A phenylalanine on an exposed strand of the target, a DUF4085 family protein from Streptococcus, marked the middle of the binding site. A 91-residue minibinder lay across it, with a strand paired to the target's strand and a helix alongside. All structures and effects here were computed by comparing modelled interfaces, and none was measured.

Target sequence: MKLDMETKNEEWVEIFKDMIPRDNYKIKVLLTNLADEQEIRLIGEKNRFKFSCFCYDEARFFSRELYLSAILDKEMFKKFEKDNFQNVIYEVKNSQLVRKLEYTSYYDPGTLHSQHYIIITQDSVVEILVSANSDLSISQY

Starting binder: GREELRERLQEIVAKNDPDAISEVFELQNEADKDGNGAVSKEEAELFLEALEALVEKENEENPDSEAVVEQTPADPDTFRFEIVIRRKRRQ

That phenylalanine was the target's F61. Each mutant was built on the reference, meaning the best design so far, and compared with it. Residues below belong to the binder unless assigned to the target.

## Mutant 1: E82Y

E82, on the pairing strand, formed a salt bridge with the target's R60 and rested against its F62. The predicted effect of E82Y on binding was favorable, and this mutant became the reference. The tyrosine gave up the salt bridge but lay against the target's F62 and L66. Covering this hydrophobic patch was probably worth more than the charge pair.

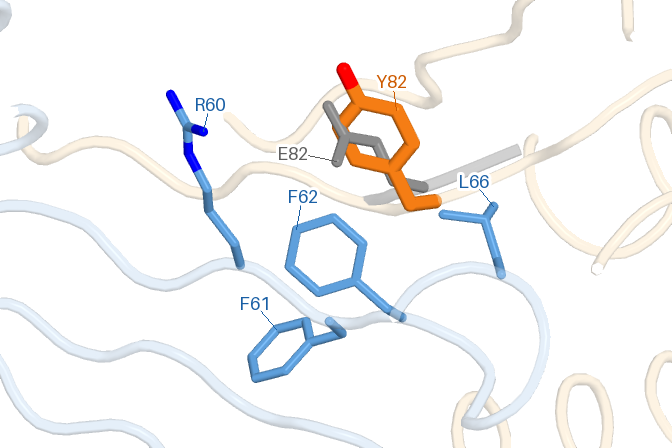
E82Y beside the target's R60, F62 and L66, with the old side chain gray, the new one orange and target residues blue. These views use one predicted model apiece and draw its polar contacts as dashes; the description keeps to bonds found in a majority of the models.

## Mutant 2: S22Y and I85L

S22, on the interface helix, hydrogen-bonded to the backbone of the target's I27, while the strand residue I85 touched the target's L31, Y56 and F61. With S22Y and I85L, predicted binding deteriorated, and the reference stood. Y22 reached the target's V29 and F61 but lost the hydrogen bond, and L85 lost the target's L31. Either loss could have been responsible.

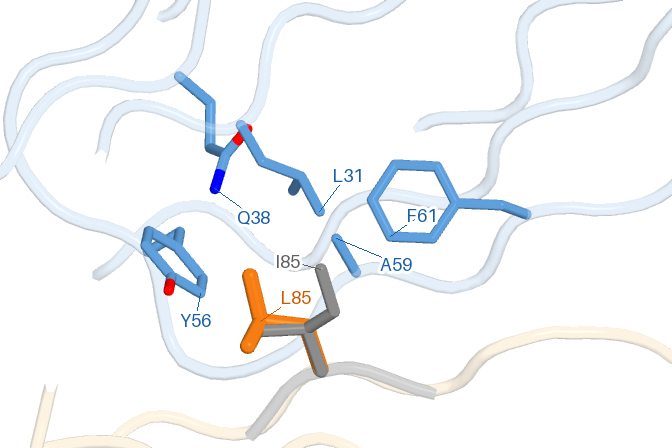
I85L among the target's L31, Y56, A59 and F61.

## Mutant 3: E58Q and F81L

E58, on another helix, only grazed the target's L31, as the strand residue F81 did the target's L66. If you made E58Q and F81L, predicted binding went up, so both were carried forward. Q58 hydrogen-bonded to the backbone of the target's L31, while L81 stayed marginal. An amide can donate a hydrogen bond where a carboxylate cannot, which may explain the gain, though neither change was tested alone.

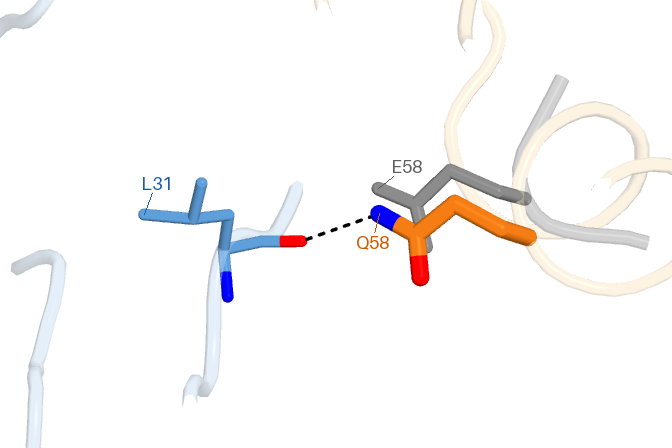
E58Q next to the target's L31.

## Mutant 4: L81M and Y82R

L81 skimmed the target's L66, and Y82 covered its F62 and L66. The consequence of L81M with Y82R was much weaker predicted binding, and both were discarded. M81 remained peripheral. R82 kept the target's F62 but lost its L66 and brought a positive charge near its R60, so repulsion and poorer hydrophobic cover were the likely causes.

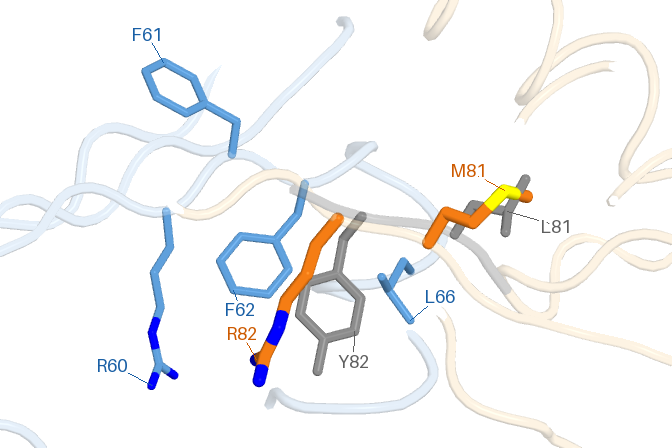
Y82R and L81M near the target's R60, F62 and L66.

## Mutant 5: D19F, N62D and R89M

Among the loop residues, D19 leaned on the target's K28, N62 met its T32 and the backbone of its N33, and R89 touched its Y107 and hydrogen-bonded to its Y106 backbone. D19F, N62D and R89M together had an unfavorable predicted effect and were dropped. F19 kept its contact, but D62 and M89 hardly reached the target, and Q58 lost its hydrogen bond. These lost polar anchors plausibly added up.

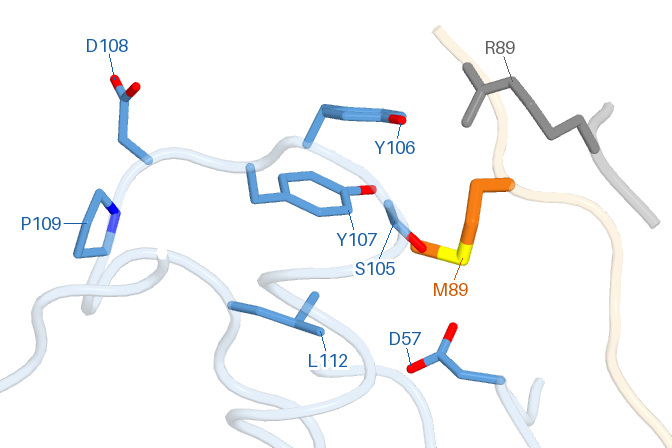
R89M near the target's D57, S105, Y106 and Y107.

## Mutant 6: D19S, N59E and T72E

D19 rested on the target's K28, whereas N59 in a helix and T72 in a strand had no lasting target contact. With D19S, N59E and T72E, predicted binding held steady, and the reference was retained. None of the new residues engaged the target consistently, suggesting that the contact made by D19 mattered little.

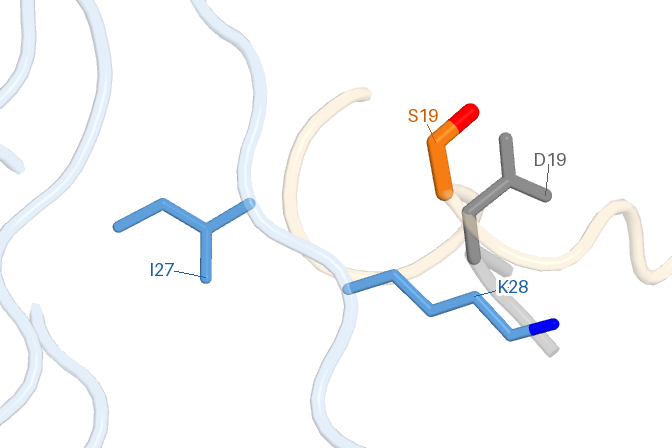
D19S beside the target's I27 and K28.

## Mutant 7: S22H and I83M

S22 bonded to the backbone of the target's I27, and I83 paired with the target's F61 through the main chain. If you made S22H and I83M, predicted binding went down, so the reference stayed. H22 traded the backbone bond for one to the target's S124 and touched its I27 and K28. M83 added side-chain contact with the target's F61, while P18 lost the target's K28. The histidine may have fitted awkwardly, but the contacts gave no clear answer.

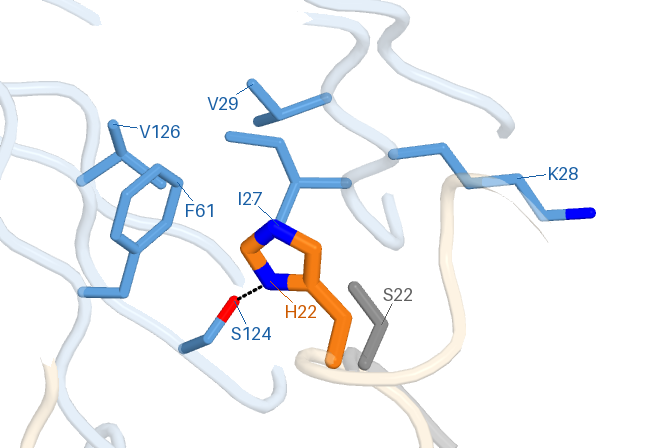
S22H among the target's I27, K28, F61 and S124.

## Mutant 8: E26K, T78S and I83M

The helix residue E26 formed a salt bridge with the target's K26 but sat near its negatively charged D123. On the strand, T78 was away from the target and I83 paired with the target's F61. For E26K, T78S and I83M, the computed result was improved binding, and all three entered the reference.

The binder's K26 lay against the target's D123, M83 against its F61, and S78 stayed clear. N29 gained a hydrogen bond to the target's E65 backbone, although Y82 lost the target's L66. Relieving the repulsion between acids probably helped, and the flexible methionine may have contributed.

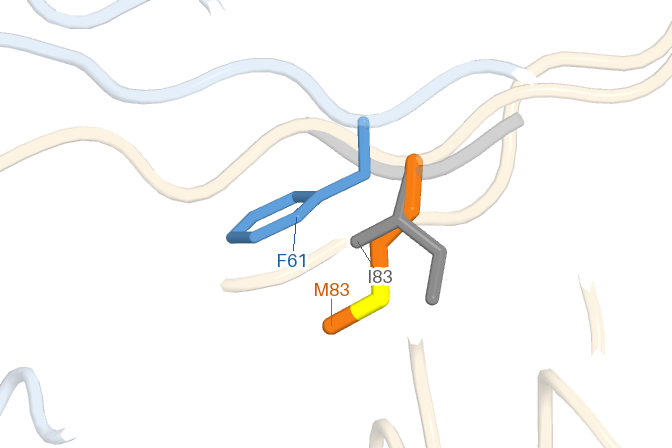
I83M against the target's F61.

## Mutant 9: F25L and I85M

F25, on the interface helix, touched the target's F61, F62 and S63, and I85 touched its Y56 and F61. The predicted effect of F25L with I85M was unfavorable, and neither was kept. L25 retained its partners and added the target's S124, while M85 exchanged the target's Y56 for its L31. Q58 and N62 lost their hydrogen bonds, hinting that the methionine disturbed that end of the interface.

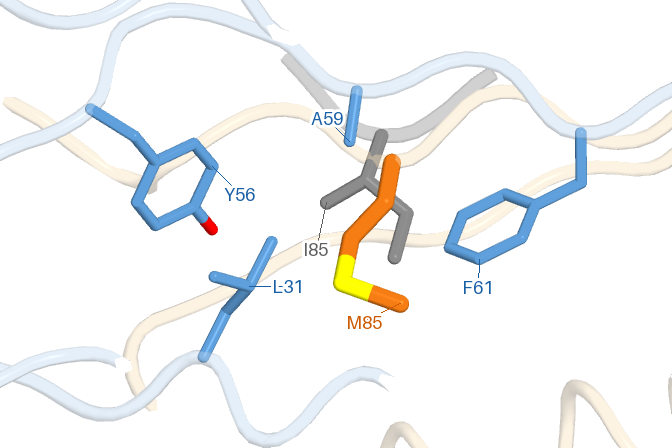
I85M among the target's L31, Y56, A59 and F61.

## Mutant 10: G37I, E61K and R89E

G37 lay in a loop brushing the target's E65, L66 and S69, the helix residue E61 had no stable partner, and R89 rested on the target's Y107. With G37I, E61K and R89E, predicted binding deteriorated sharply, and the mutant was set aside. None of the new residues held a target contact, and N36 lost its backbone bond to the target's S69. Isoleucine may have distorted the glycine loop, and glutamate may have been unwelcome near the target's D57.

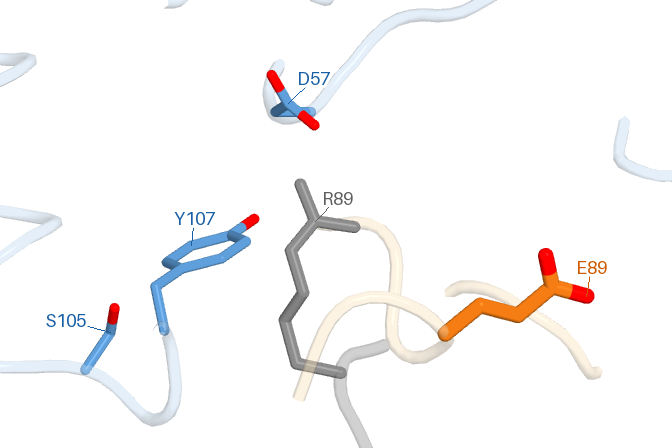
R89E near the target's D57, S105 and Y107.

## Mutant 11: D32S and Q58R

The loop residue D32 just reached the target's E65, and Q58 bonded to the target's L31 backbone. If you made D32S and Q58R, predicted binding fell steeply, leaving the reference in place. The binder could not be placed reliably, so no contacts explained the fall. Arginine might have been too long for the glutamine's niche.

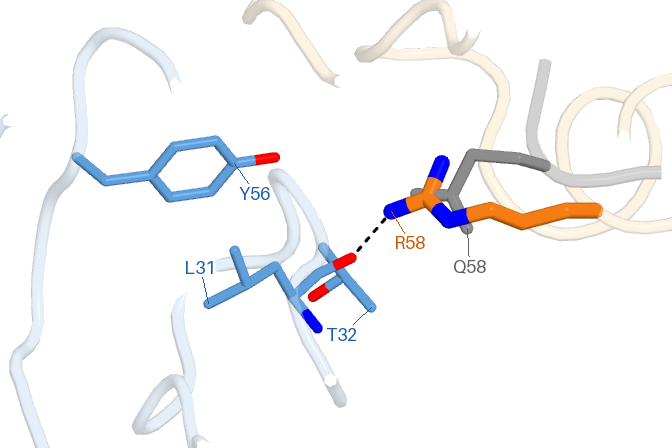
Q58R beside the target's L31, T32 and Y56.

## Mutant 12: G35Y, D64H and R87N

In the loops, G35 skirted the target's E65 and S69, and D64 touched its N33. The strand residue R87 lay against the target's Y56 and D57, pairing with the latter's backbone. G35Y, D64H and R87N left predicted binding about the same and were not adopted. Y35 met the target's E65 and H64 kept its partner. N87 preserved the pairing and added a bond to the target's Y56 backbone, but N62 lost its hydrogen bonds, so gains and losses may have cancelled.

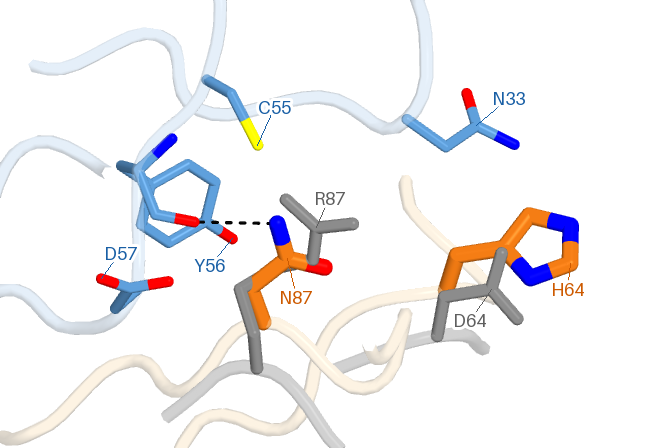
R87N and D64H near the target's N33, Y56 and D57.

## Mutant 13: P18V, N29F and M83I

P18, in a loop, touched the target's K28 and L30. The helix residue N29 hydrogen-bonded to the target's backbone at R64 and E65, and M83 lay on its F61. The predicted effect of P18V, N29F and M83I was strongly unfavorable, and all were rejected. V18 lost the target's L30, and I83 kept only its backbone pairing. F29 touched the target's E65 but could not replace the amide's hydrogen bonds, probably an important part of the cost.

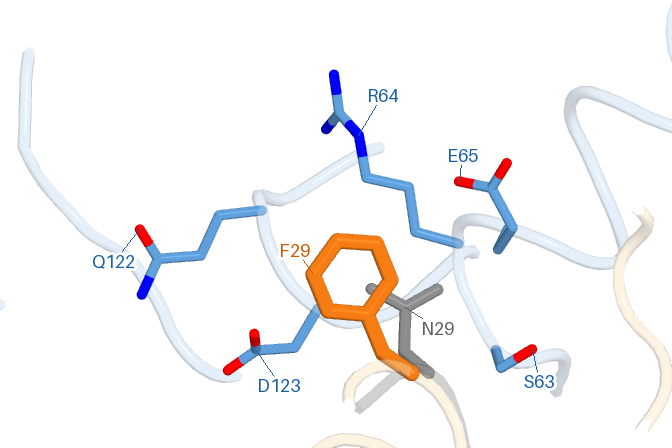
N29F beside the target's S63, R64, E65 and D123.

## Mutant 14: E23D and K26R

On the interface helix, E23 grazed the target's K26, and the binder's K26 rested on the target's D123. With E23D and K26R, predicted binding held level, so the reference was unchanged. D23 fell out of contact. R26 still met the target's D123, although it neared the like-charged target K26, suggesting that either basic residue could serve here.

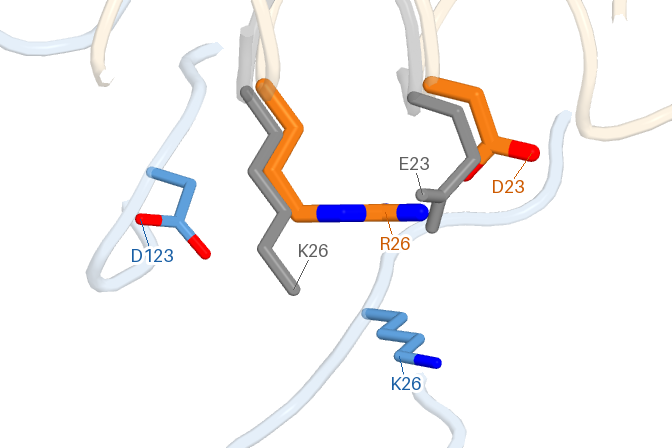
K26R and E23D near the target's K26 and D123.

## Mutant 15: F25G and Y82D

F25 spanned the target's F61, F62 and S63, and Y82 also touched its F62. If you made F25G and Y82D, predicted binding dropped heavily, and neither change survived. No dependable binding pose emerged. Glycine tends to destabilize helices and aspartate suits hydrophobic patches poorly, so either could have contributed.

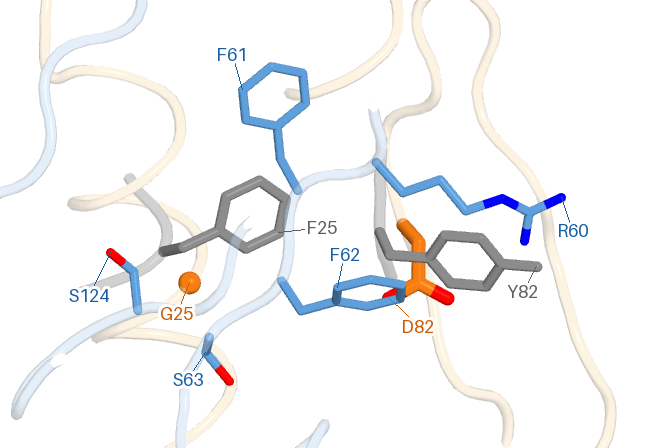
F25G and Y82D around the target's R60, F61, F62 and S63.

## Mutant 16: D32Y, P63N and V84N

The loop residues D32 and P63 lightly touched the target's E65 and N33, respectively, while V84 lay against its E58 and R60. The computed consequence of D32Y, P63N and V84N was far poorer binding, and the reference stood. The binder's position was too uncertain to read contacts. Asparagine favors strands less than valine does and might have loosened the pairing, but that change was not isolated.

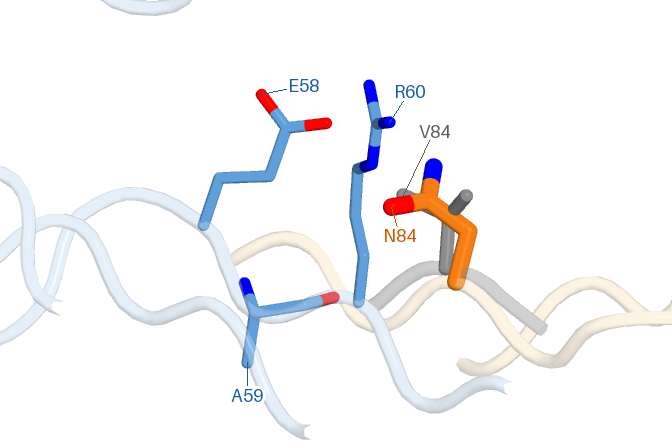
V84N across from the target's E58, A59 and R60.

## Mutant 17: R89K

R89, in the loop after the pairing strand, rested on the target's Y107. The predicted effect of R89K was negligible, and the arginine was retained. K89 only brushed the target's Y106 and D108. Since methionine and glutamate had both appeared in poorer mutants, positive charge may have mattered more here than the exact contact.

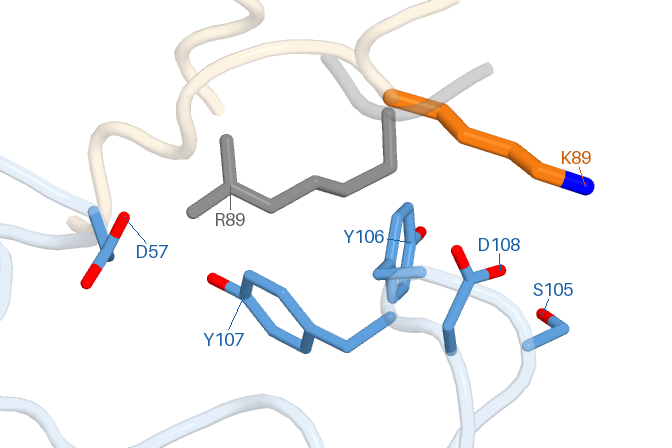
R89K near the target's Y106, Y107 and D108.

## Mutant 18: G37N and R80F

G37 sat at the fringe of the target's E65, L66 and S69, and the strand residue R80 stretched over its L66 and A70. With G37N and R80F, predicted binding deteriorated greatly, and both were dropped. N37 hydrogen-bonded to the target's S69, but N36 lost its own bond there, and F80 reached only the target's L66. As with G37I, replacing the glycine may have reshaped the loop.

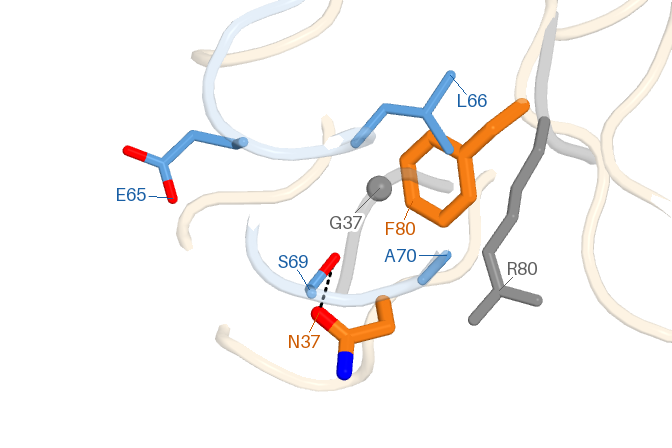
R80F and G37N beside the target's L66, S69 and A70.

## Mutant 19: S22H, F25A and E56A

S22 bonded to the target's I27 backbone, F25 covered the target's F61 through S63, and the helix residue E56 made no persistent target contact. If you made S22H, F25A and E56A, predicted binding went up, giving a new reference.

H22 hydrogen-bonded to both the target's I27 backbone and its S124, and touched its K26 and D123. A25 sat against the target's S63 and S124, while A56 stayed clear. S22H had been part of a poorer mutant when F25 was present, so the alanine may have made room for the histidine while preserving the helix. Other differences between those mutants left this uncertain.

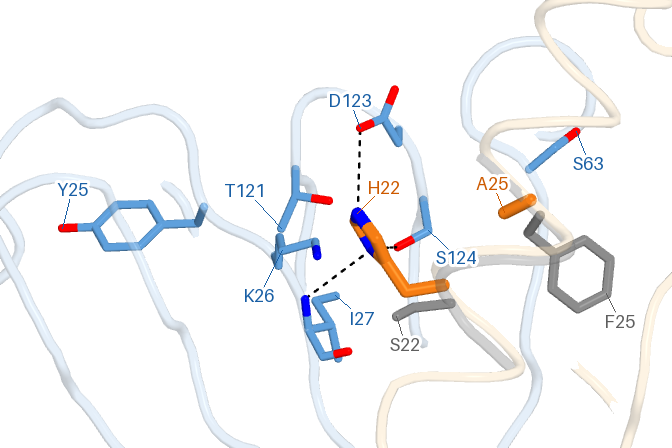
F25A and S22H among the target's K26, I27, S63, D123 and S124.

## The resulting design

Mutant 19 was the best overall, with a confidently modelled interface and far better predicted binding than the start. It carried S22H, F25A, E26K, E56A, E58Q, T78S, F81L, E82Y and I83M.

Final binder: GREELRERLQEIVAKNDPDAIHEVAKLQNEADKDGNGAVSKEEAELFLEALEALVAKQNEENPDSEAVVEQTPADPDSFRLYMVIRRKRRQ

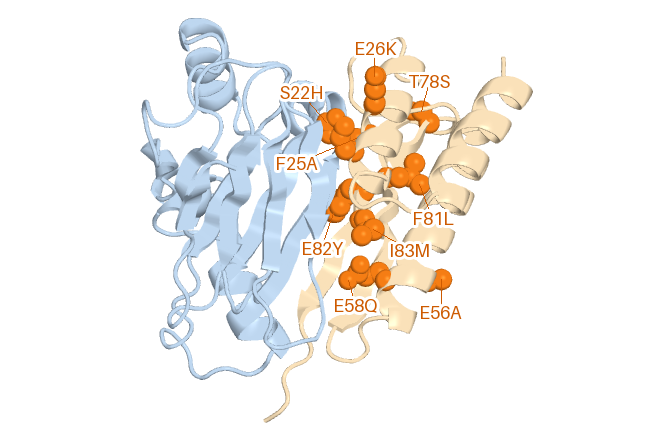
The final complex, with the target pale blue, the binder pale orange and side chains that differ from the start as orange spheres.

## What the target wanted

The predictions favored a binder strand paired through positions 83, 85 and 87 with the target's F61, A59 and D57. Its preferred side chains were largely hydrophobic: tyrosine at 82 over the target's F62 and L66, methionine at 83 on its F61, valine at 84 and isoleucine at 85.

On the interface helix, they favored histidine at 22 together with alanine at 25, a basic residue at 26 beside the target's D123, and asparagine at 29 to bond with the target's backbone. At the edges, the better designs kept Q58 and N62 for hydrogen bonds near the target's L31 and N33, glycine at 37 and a positive charge at 89.

The predictions argued against charged residues at 82, an acid at 26, bulky replacements at 29 or 58, and any tested substitution of G37 or I85. Most of these preferences came from combined changes, so they were firmer for the combinations than for any single residue.